# Redesigning a minibinder against a HIT domain-containing protein

Target, a HIT domain-containing protein from Pseudomonadota: MASINGFNLHERLAADTLSLGRSRLCELRLMNDSTWPWVILVPMRAGIGEIYQLDEADQQRLLWESSELSRGMMVLFAGDKMNVAALGNMVPQLHLHHIVRFEGDPAWPAPVWGKQAPVAYDDAGLARVREQLAPVVAKLQS

Starting minibinder, 70 residues: NKSGKRLKVKMKLKTKEGEEVIIDRDLSGFSAEEVMEENRKILRKYPNLNDKDLIELQDFALFAYELMRQ

Folding the sequences together gives this model.
Amino acid sequence: MASINGFNLHERLAADTLSLGRSRLCELRLMNDSTWPWVILVPMRAGIGEIYQLDEADQQRLLWESSELSRGMMVLFAGDKMNVAALGNMVPQLHLHHIVRFEGDPAWPAPVWGKQAPVAYDDAGLARVREQLAPVVAKLQS
Amino acid sequence: NKSGKRLKVKMKLKTKEGEEVIIDRDLSGFSAEEVMEENRKILRKYPNLNDKDLIELQDFALFAYELMRQ
Repeated sequence: MASINGFNLHERLAADTLSLGRSRLCELRLMNDSTWPWVILVPMRAGIGEIYQLDEADQQRLLWESSELSRGMMVLFAGDKMNVAALGNMVPQLHLHHIVRFEGDPAWPAPVWGKQAPVAYDDAGLARVREQLAPVVAKLQS
Repeated sequence: NKSGKRLKVKMKLKTKEGEEVIIDRDLSGFSAEEVMEENRKILRKYPNLNDKDLIELQDFALFAYELMRQ
């Protein structure tokens, strides 16, 4: 596959996540914690650590992809809230988390970070969640 | 029927334990957000659908939501 020169997924993101493919702008990564439906958008632009460093067209595209992803995930997983965050202190490459939250989930109402060890997907769970997300991922390619 | 869109759904689904679930809803005239809320109620009422039937319901919900938001 032809790649955009200079863009490489940060090694920590690669290690902690599983591929869901690409949208027009982003690598889509599934966080390897099955406790929450959790998808990360990583804009495929070299040297970008902050949203304001993207040009205006890419900022608008990112917002659209984030909104469509959020919408699809909320429909699919029947959440109570979508949490959206870019937390770059450990991984400075811009990556936008999308996490479906449920009242009574293990961290509710706090952010999910630091509450419990990740629960990795098993093979069947991974296959299922990839199938569930496929229509949403396909929409982001338009 | 404010949306002008008509949509009725009947689905025969099963739980992982083999229990039959019948989804019979008239979504005609719903807003997209009303579709989302109805879908949320259904998924929460039946949290143990078998994988195939859960995915079928989820795919319908994506279609229904998109139809009503157009």

The site spans two helical stretches of the target and a neighbouring loop and strand. The binder's helix 1 reaches target Ala78 and Asp80. Its helix 2 covers a nonpolar patch formed by target Gly72, Val75, Leu76, Pro135 and Val136, bordered by the charged Glu68, Arg71, Arg128, Glu131 and Lys139.

All structures and binding effects here come from computer predictions of the complex, not from measurement. Every substitution is made in the binder, and each trial is compared with the template, the best design so far.

## Trial 1: Arg40→Lys

Problem: Arg40, in helix 1, rests against target Ala78. What happens with lysine in its place?

Solution: Predicted affinity is higher, and the Lys40 design becomes the template. Lysine keeps the Ala78 contact, while binder Asn39 loses its hydrogen bond to the target Val75 backbone and binder Asp51 stops packing against target Arg128. These contacts do not explain the gain.

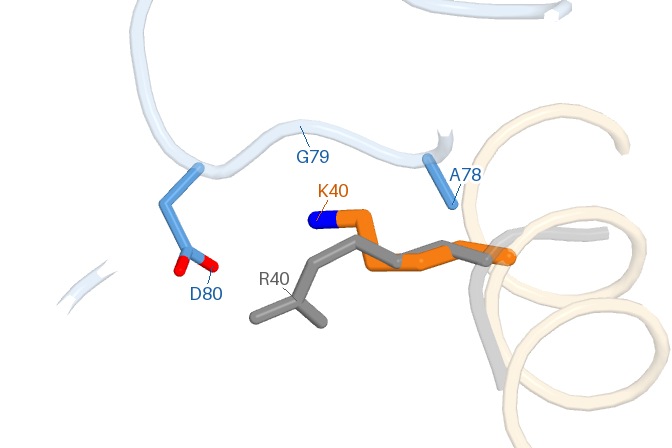
Arg40→Lys near target Ala78, Gly79 and Asp80, with the old side chain gray, the new one orange and target residues blue. In every panel, a dashed line is a polar contact in that particular model; only those that persist from model to model count as bonds in the text.

## Trial 2: Asp51→Pro

Problem: Asp51, in helix 2, forms a salt bridge with target Arg128. How does proline compare?

Solution: The substitution is predicted to be strongly deleterious. Pro51 makes no lasting target contact, and the binder docks differently. The charge pair probably helps hold this end of the helix in place.

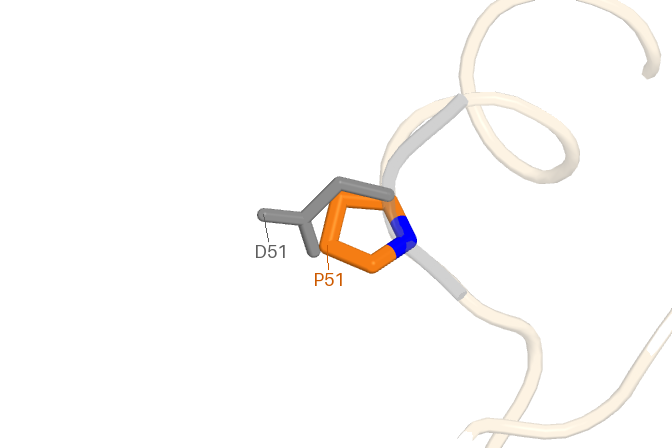
Asp51→Pro, with the old binder overlaid on the new pose.

## Trial 3: Ser31→Glu

Problem: Ser31 lies in a loop and has no consistent contact with the target. What does a negative charge do here?

Solution: Predicted affinity is essentially unchanged, so the template stays. Glu31 also finds no partner, which likely explains the indifference, although binder Asp51 again lies against target Arg128.

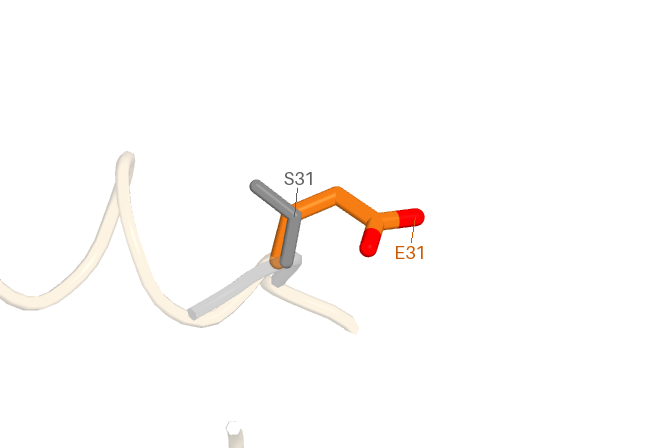
Ser31→Glu, with no target residue near enough to draw.

## Trial 4: Arg44→His

Problem: Arg44, in helix 1, touches target Ala78, hydrogen-bonds to its backbone and pairs with target Asp80. What follows from histidine?

Solution: Predicted affinity is much lower. His44 only grazes Ala78, and binder Leu43 loses its own contact with that residue. Shorter and mostly uncharged, histidine seems unable to supply the salt bridge to Asp80.

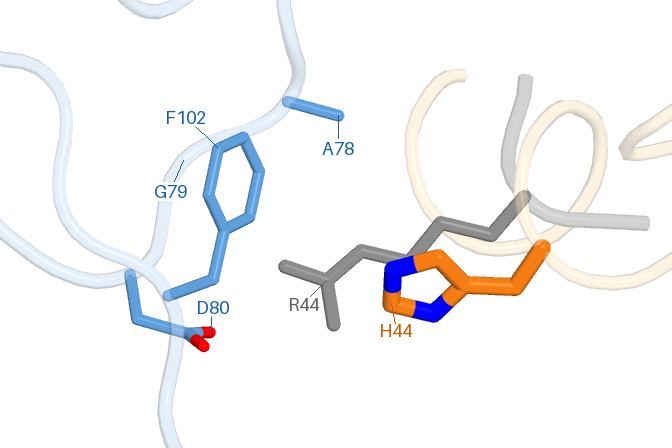
Arg44→His near target Ala78, Gly79, Asp80 and Phe102.

## Trial 5: Arg44→Lys and Asp51→Pro

Problem: Arg44 engages target Ala78 and Asp80, while Asp51 pairs with target Arg128. How do lysine and proline fare together?

Solution: The pair is predicted to be highly deleterious. The binder shifts position, and neither new residue keeps hold of the target. Pro51 alone has a similar effect in trial 2, so this result says little about Lys44.

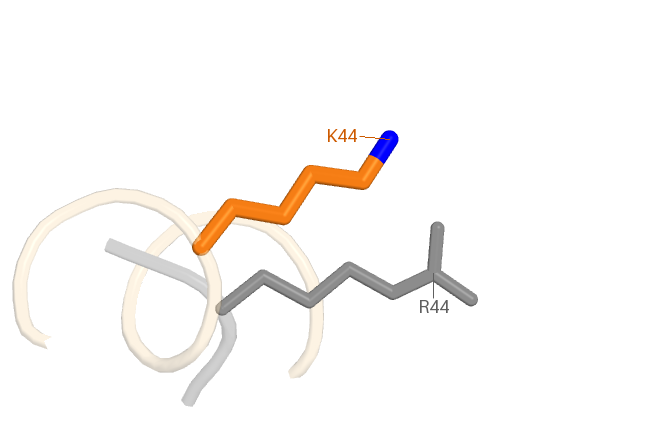
Arg44→Lys, with the old binder overlaid on the new pose.

## Trial 6: Glu37→Gln and Tyr65→Asp

Problem: Glu37, in helix 1, has no regular target partner, and Tyr65, in helix 2, lies against target Arg71 and Val75. What is the effect of replacing both?

Solution: Together they are predicted to be beneficial, and both enter the template. Gln37 stays clear of the target, while Asp65 keeps tyrosine's contacts and adds a salt bridge to Arg71. Binder Met36 trades target Val75 for Arg71, Lys40 gains a hydrogen bond to the target Gly79 backbone, and Asp51 settles against target Arg128. The new charge pair is a plausible contributor, but neither substitution is tested alone.

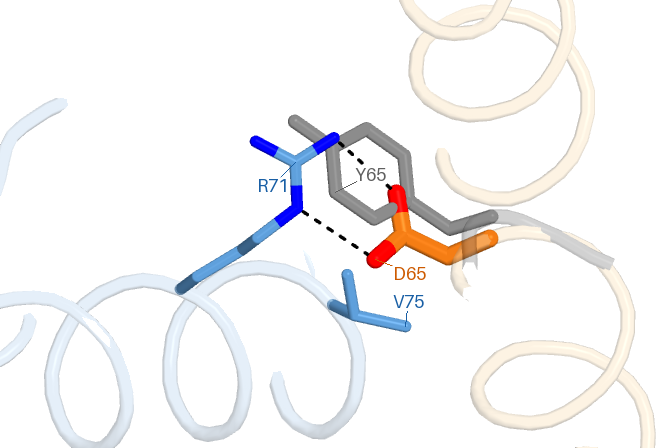
Tyr65→Asp beside target Arg71 and Val75.

## Trial 7: Asp51→Pro

Problem: Asp51 now both leans on target Arg128 and forms a salt bridge with it. How does proline behave in this template?

Solution: Predicted affinity falls sharply, and the binder cannot be placed reliably. The substitutions from trial 6 apparently do not make up for removing this acidic side chain.

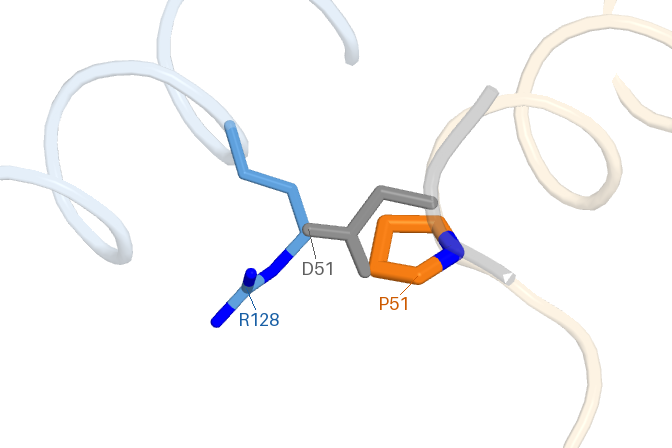
Asp51→Pro near target Arg128, with the variant overlaid on the earlier pose.

## Trial 8: Ile55→Asp and Leu62→Ile

Problem: In helix 2, Ile55 touches target Glu131 and Gln132, and Leu62 sits among target Gly72, Val75, Leu76, Pro135 and Val136. What do aspartate and isoleucine bring?

Solution: Predicted affinity is far lower. Asp55 pairs with target Arg128 but gives up isoleucine's packing and brings a negative charge near Glu131. Ile62, branched closer to the backbone than leucine, no longer reaches Pro135 or Val136. Charge repulsion, poorer nonpolar coverage or both could be responsible.

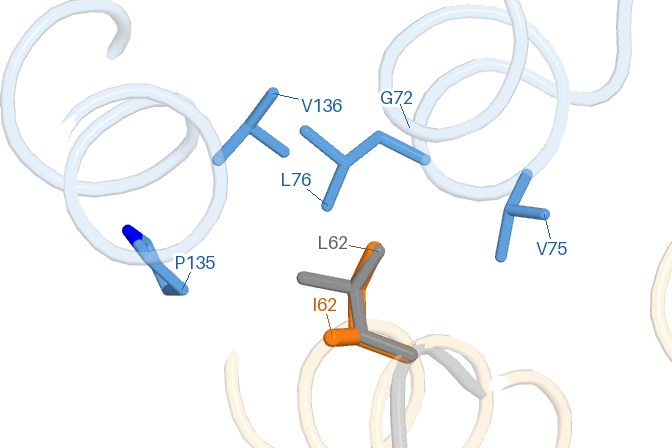
Leu62→Ile among target Gly72, Val75, Leu76, Pro135 and Val136.

## Trial 9: Met36→Gly

Problem: Met36, in helix 1, lies along target Arg71. What happens when its side chain is removed?

Solution: The change is predicted to be severely deleterious, and no dependable binding arrangement emerges. Glycine offers no side chain for packing and tends to loosen helices, so the damage may lie at the interface or in the binder's fold.

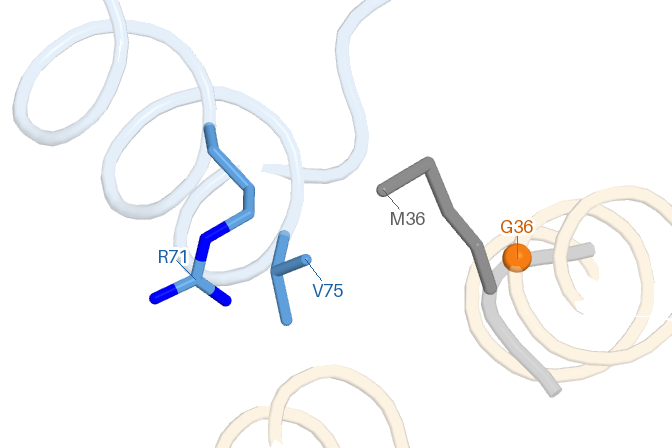
Met36→Gly beside target Arg71 and Val75.

## Trial 10: Asp59→Arg

Problem: Asp59, in helix 2, only brushes target Pro135. What does a longer side chain of opposite charge do?

Solution: Predicted affinity rises, and Arg59 joins the template. It rests on Pro135 and hydrogen-bonds to the backbone of target Glu131. Arginine likely suits this spot because its hydrocarbon stem can cover the proline ring while its tip donates a hydrogen bond.

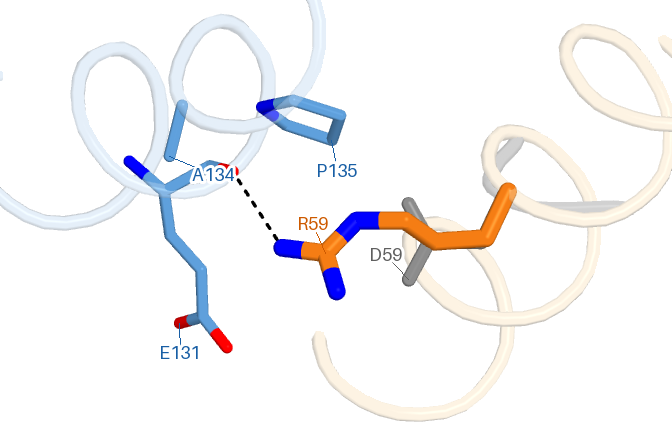
Asp59→Arg near target Glu131, Ala134 and Pro135.

## Trial 11: Arg44→Lys

Problem: Arg44 contacts target Ala78, including its backbone, and forms a salt bridge with target Asp80. How does lysine fare on its own?

Solution: It is predicted to be neutral, and the template keeps arginine. Lys44 loses the backbone hydrogen bond but retains the packing and the salt bridge. Taken with the histidine result, this suggests that length and positive charge matter more than that hydrogen bond.

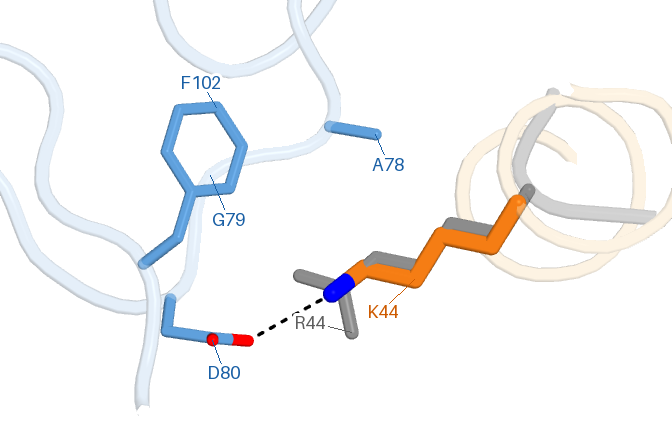
Arg44→Lys near target Ala78, Gly79, Asp80 and Phe102.

## Trial 12: Asp51→Ser

Problem: Asp51 sits against target Arg128 and pairs with its charge. What results from a small, uncharged polar residue?

Solution: Predicted affinity is much lower. Ser51 scarcely reaches Arg128, and binder Asp65 loses its packing against target Arg71. Since serine shares this outcome with proline, the missing negative charge is a likelier cause than proline's rigidity alone.

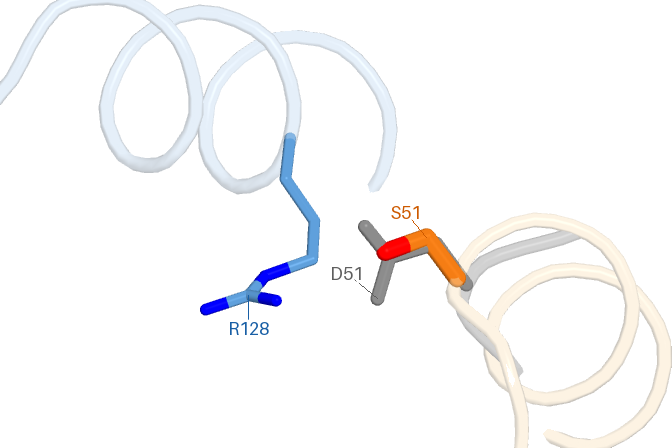
Asp51→Ser beside target Arg128.

## Trial 13: Lys40→Pro

Problem: In the current template, Lys40 touches target Ala78, hydrogen-bonds to the Gly79 backbone and pairs with Asp80. What does proline do here?

Solution: The substitution is predicted to be deleterious. Pro40 keeps only the Ala78 contact. Binder Arg44 picks up a hydrogen bond to Gly79, but Met36 comes away from target Arg71. The lost salt bridge and proline's strain on helix 1 may both contribute.

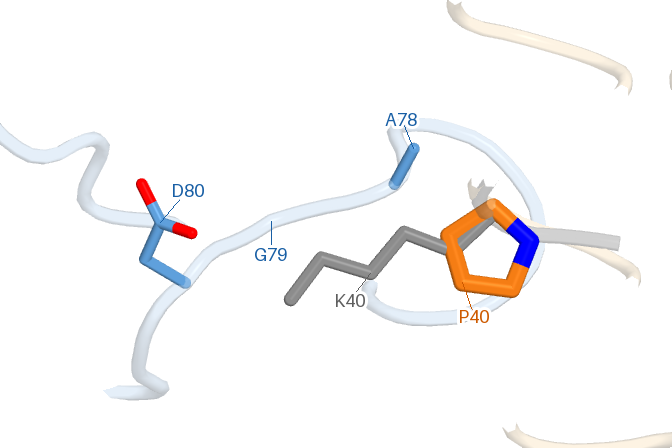
Lys40→Pro near target Ala78, Gly79 and Asp80.

## Trial 14: Ala61→Lys

Problem: Ala61, in helix 2, makes only faint contact with target Val75. What is the effect of a long, charged side chain?

Solution: Predicted affinity drops steeply, and the binder's placement becomes uncertain. One possible reason is that lysine crowds a tight space and forces a charge against nonpolar surface.

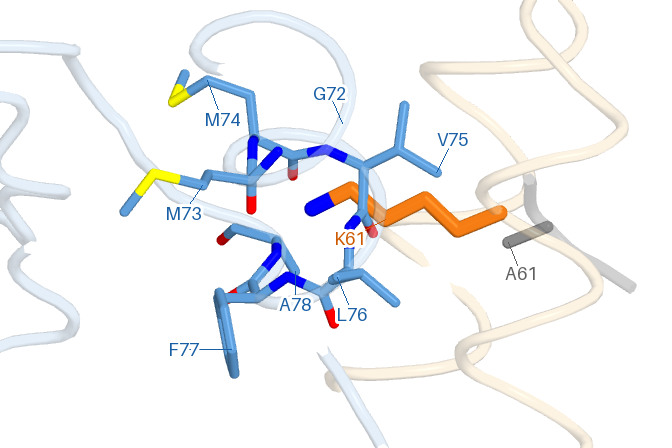
Ala61→Lys beside target Gly72 through Ala78, with the variant overlaid on the earlier pose.

## Trial 15: Lys40→Arg

Problem: Lys40 engages target Ala78, Gly79 and Asp80. How does the original arginine compare in this template?

Solution: Predicted affinity is about the same, and Lys40 stays. Arg40 keeps the Ala78 contact and the Asp80 salt bridge, though not the hydrogen bond to Gly79. Either basic residue appears to serve, so lysine's advantage in trial 1 may depend on the surrounding sequence.

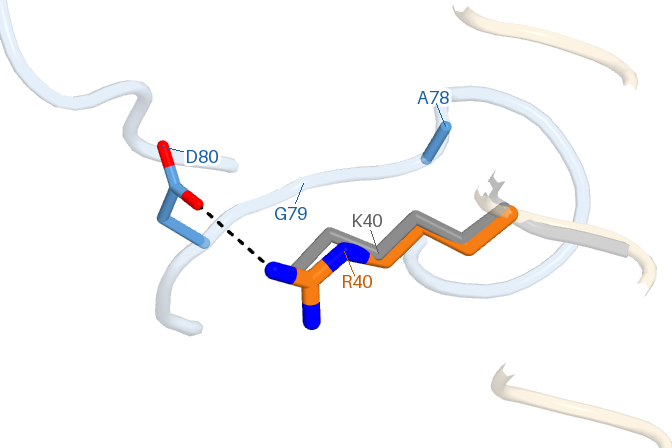
Lys40→Arg near target Ala78, Gly79 and Asp80.

## Trial 16: Arg59→Pro

Problem: Arg59 covers target Pro135 and hydrogen-bonds to the target Glu131 backbone. What follows from proline at this position?

Solution: A strongly deleterious effect is predicted, with no convincing model of the complex. Proline cannot donate that hydrogen bond, and it probably also distorts helix 2 between the interface residues Gln58 and Leu62.

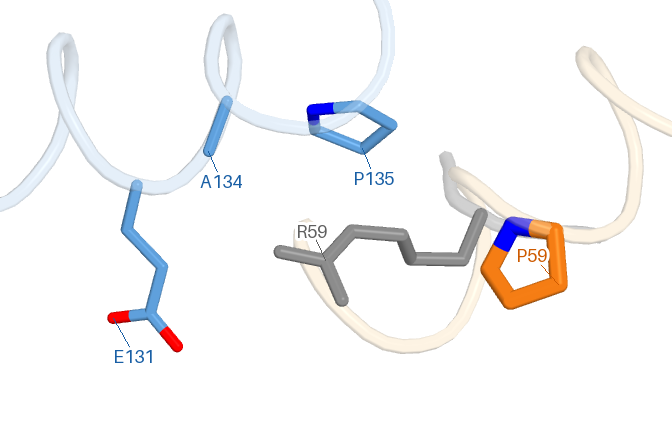
Arg59→Pro near target Glu131, Ala134 and Pro135, with the variant overlaid on the earlier pose.

## Trial 17: Asp51→Phe

Problem: Asp51 makes both close contact and a salt bridge with target Arg128. How does an aromatic ring compare?

Solution: Predicted affinity is far lower, and the binder has no well-defined position. Aromatic rings can stack against arginine, but nothing suggests that this helps here. Every replacement tried at position 51 removes the negative charge, which points to the salt bridge as the key feature.

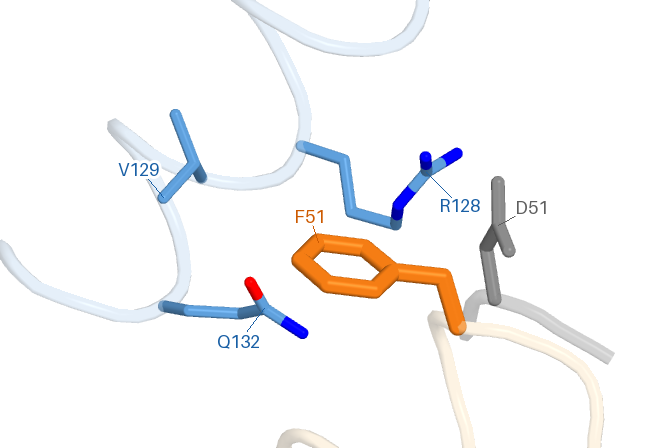
Asp51→Phe near target Arg128, Val129 and Gln132, with the variant overlaid on the earlier pose.

## Trial 18: Leu43→Phe

Problem: Leu43, in helix 1, rests against target Ala78. What does a larger nonpolar side chain do?

Solution: The exchange is predicted to be neutral, leaving the template as it is. Phe43 still touches Ala78, while binder Arg44 stops packing there. The ring seems to fit without finding more target surface to use.

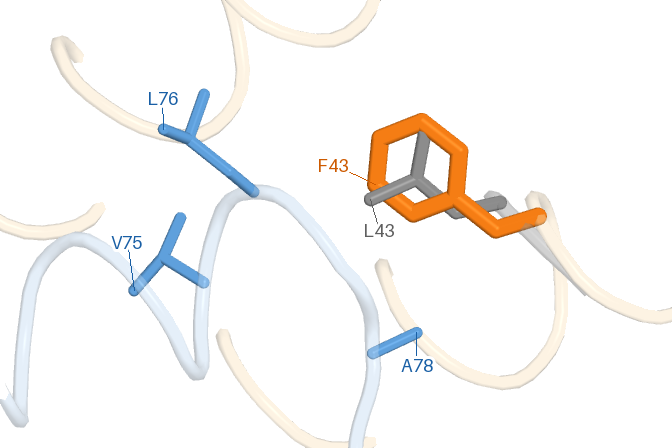
Leu43→Phe near target Val75, Leu76 and Ala78.

## Trial 19: Ala32→Phe and Leu54→Ser

Problem: Ala32, in helix 1, lightly touches target Arg71, and Leu54, in helix 2, just reaches target Gln132. What happens when the first grows and the second shrinks?

Solution: Predicted affinity is lower, and neither substitution is kept. Phe32 still only skims Arg71, Ser54 hydrogen-bonds to target Arg128, and binder Met36 loses its contact with Arg71. That loss or disturbed packing within the binder might outweigh the new bond, but the two substitutions cannot be judged separately.

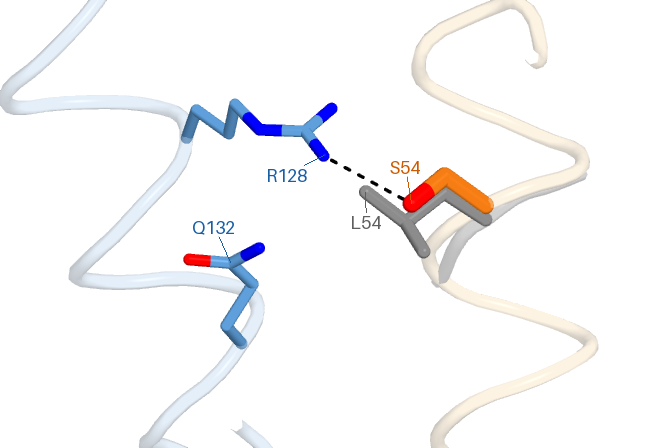
Leu54→Ser near target Arg128 and Gln132.

## The final design

The best design is the template from trial 10, carrying Glu37→Gln, Arg40→Lys, Asp59→Arg and Tyr65→Asp. Its predicted affinity is much higher than that of the starting binder, and its interface is modelled with confidence.

Final sequence: NKSGKRLKVKMKLKTKEGEEVIIDRDLSGFSAEEVMQENKKILRKYPNLNDKDLIELQRFALFADELMRQ

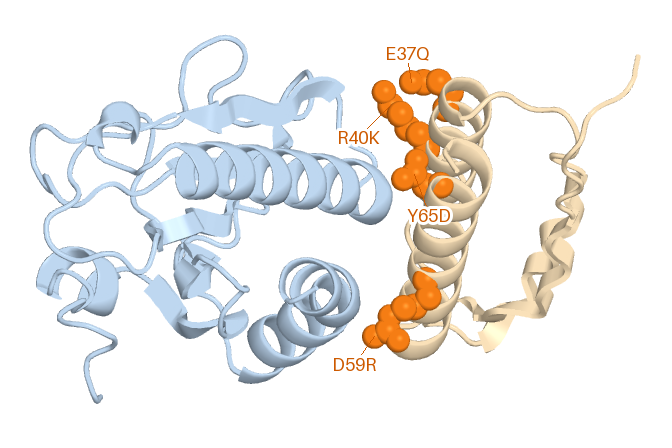
The whole final complex, with the target pale blue, the binder pale orange and the side chains that differ from the start as orange spheres.

## What this target wants from a binder

The predictions favor a nonpolar centre bordered by matched charges. On binder helix 2, Leu62 covers the patch from target Val75 and Leu76 to Pro135 and Val136, and Ile55 lies against target Glu131 and Gln132. Binder Gln58, never varied, hydrogen-bonds to target Gln132 and the Leu76 backbone.

Around this centre, aspartate at binder position 51, facing target Arg128, is the best-supported preference. Arginine is favored at 59, where it reaches target Pro135 and the Glu131 backbone. Aspartate at 65 complements target Arg71, though its predicted benefit is seen only together with Gln37. Binder Glu66 and Arg69, both untested, pair with target Lys139 and Glu68, respectively.

On helix 1, the predictions favor long basic side chains at 40 and 44, facing target Ala78 and Asp80. Position 43 accepts leucine or phenylalanine, and methionine suits 36, against target Arg71 and Val75.

The predictions argue against removing the charge at 51, placing proline at 40 or 59, and using glycine at 36, histidine at 44 or lysine at 61. They also disfavor Asp55 combined with Ile62, and Phe32 combined with Ser54, where new polar contacts come with lost packing.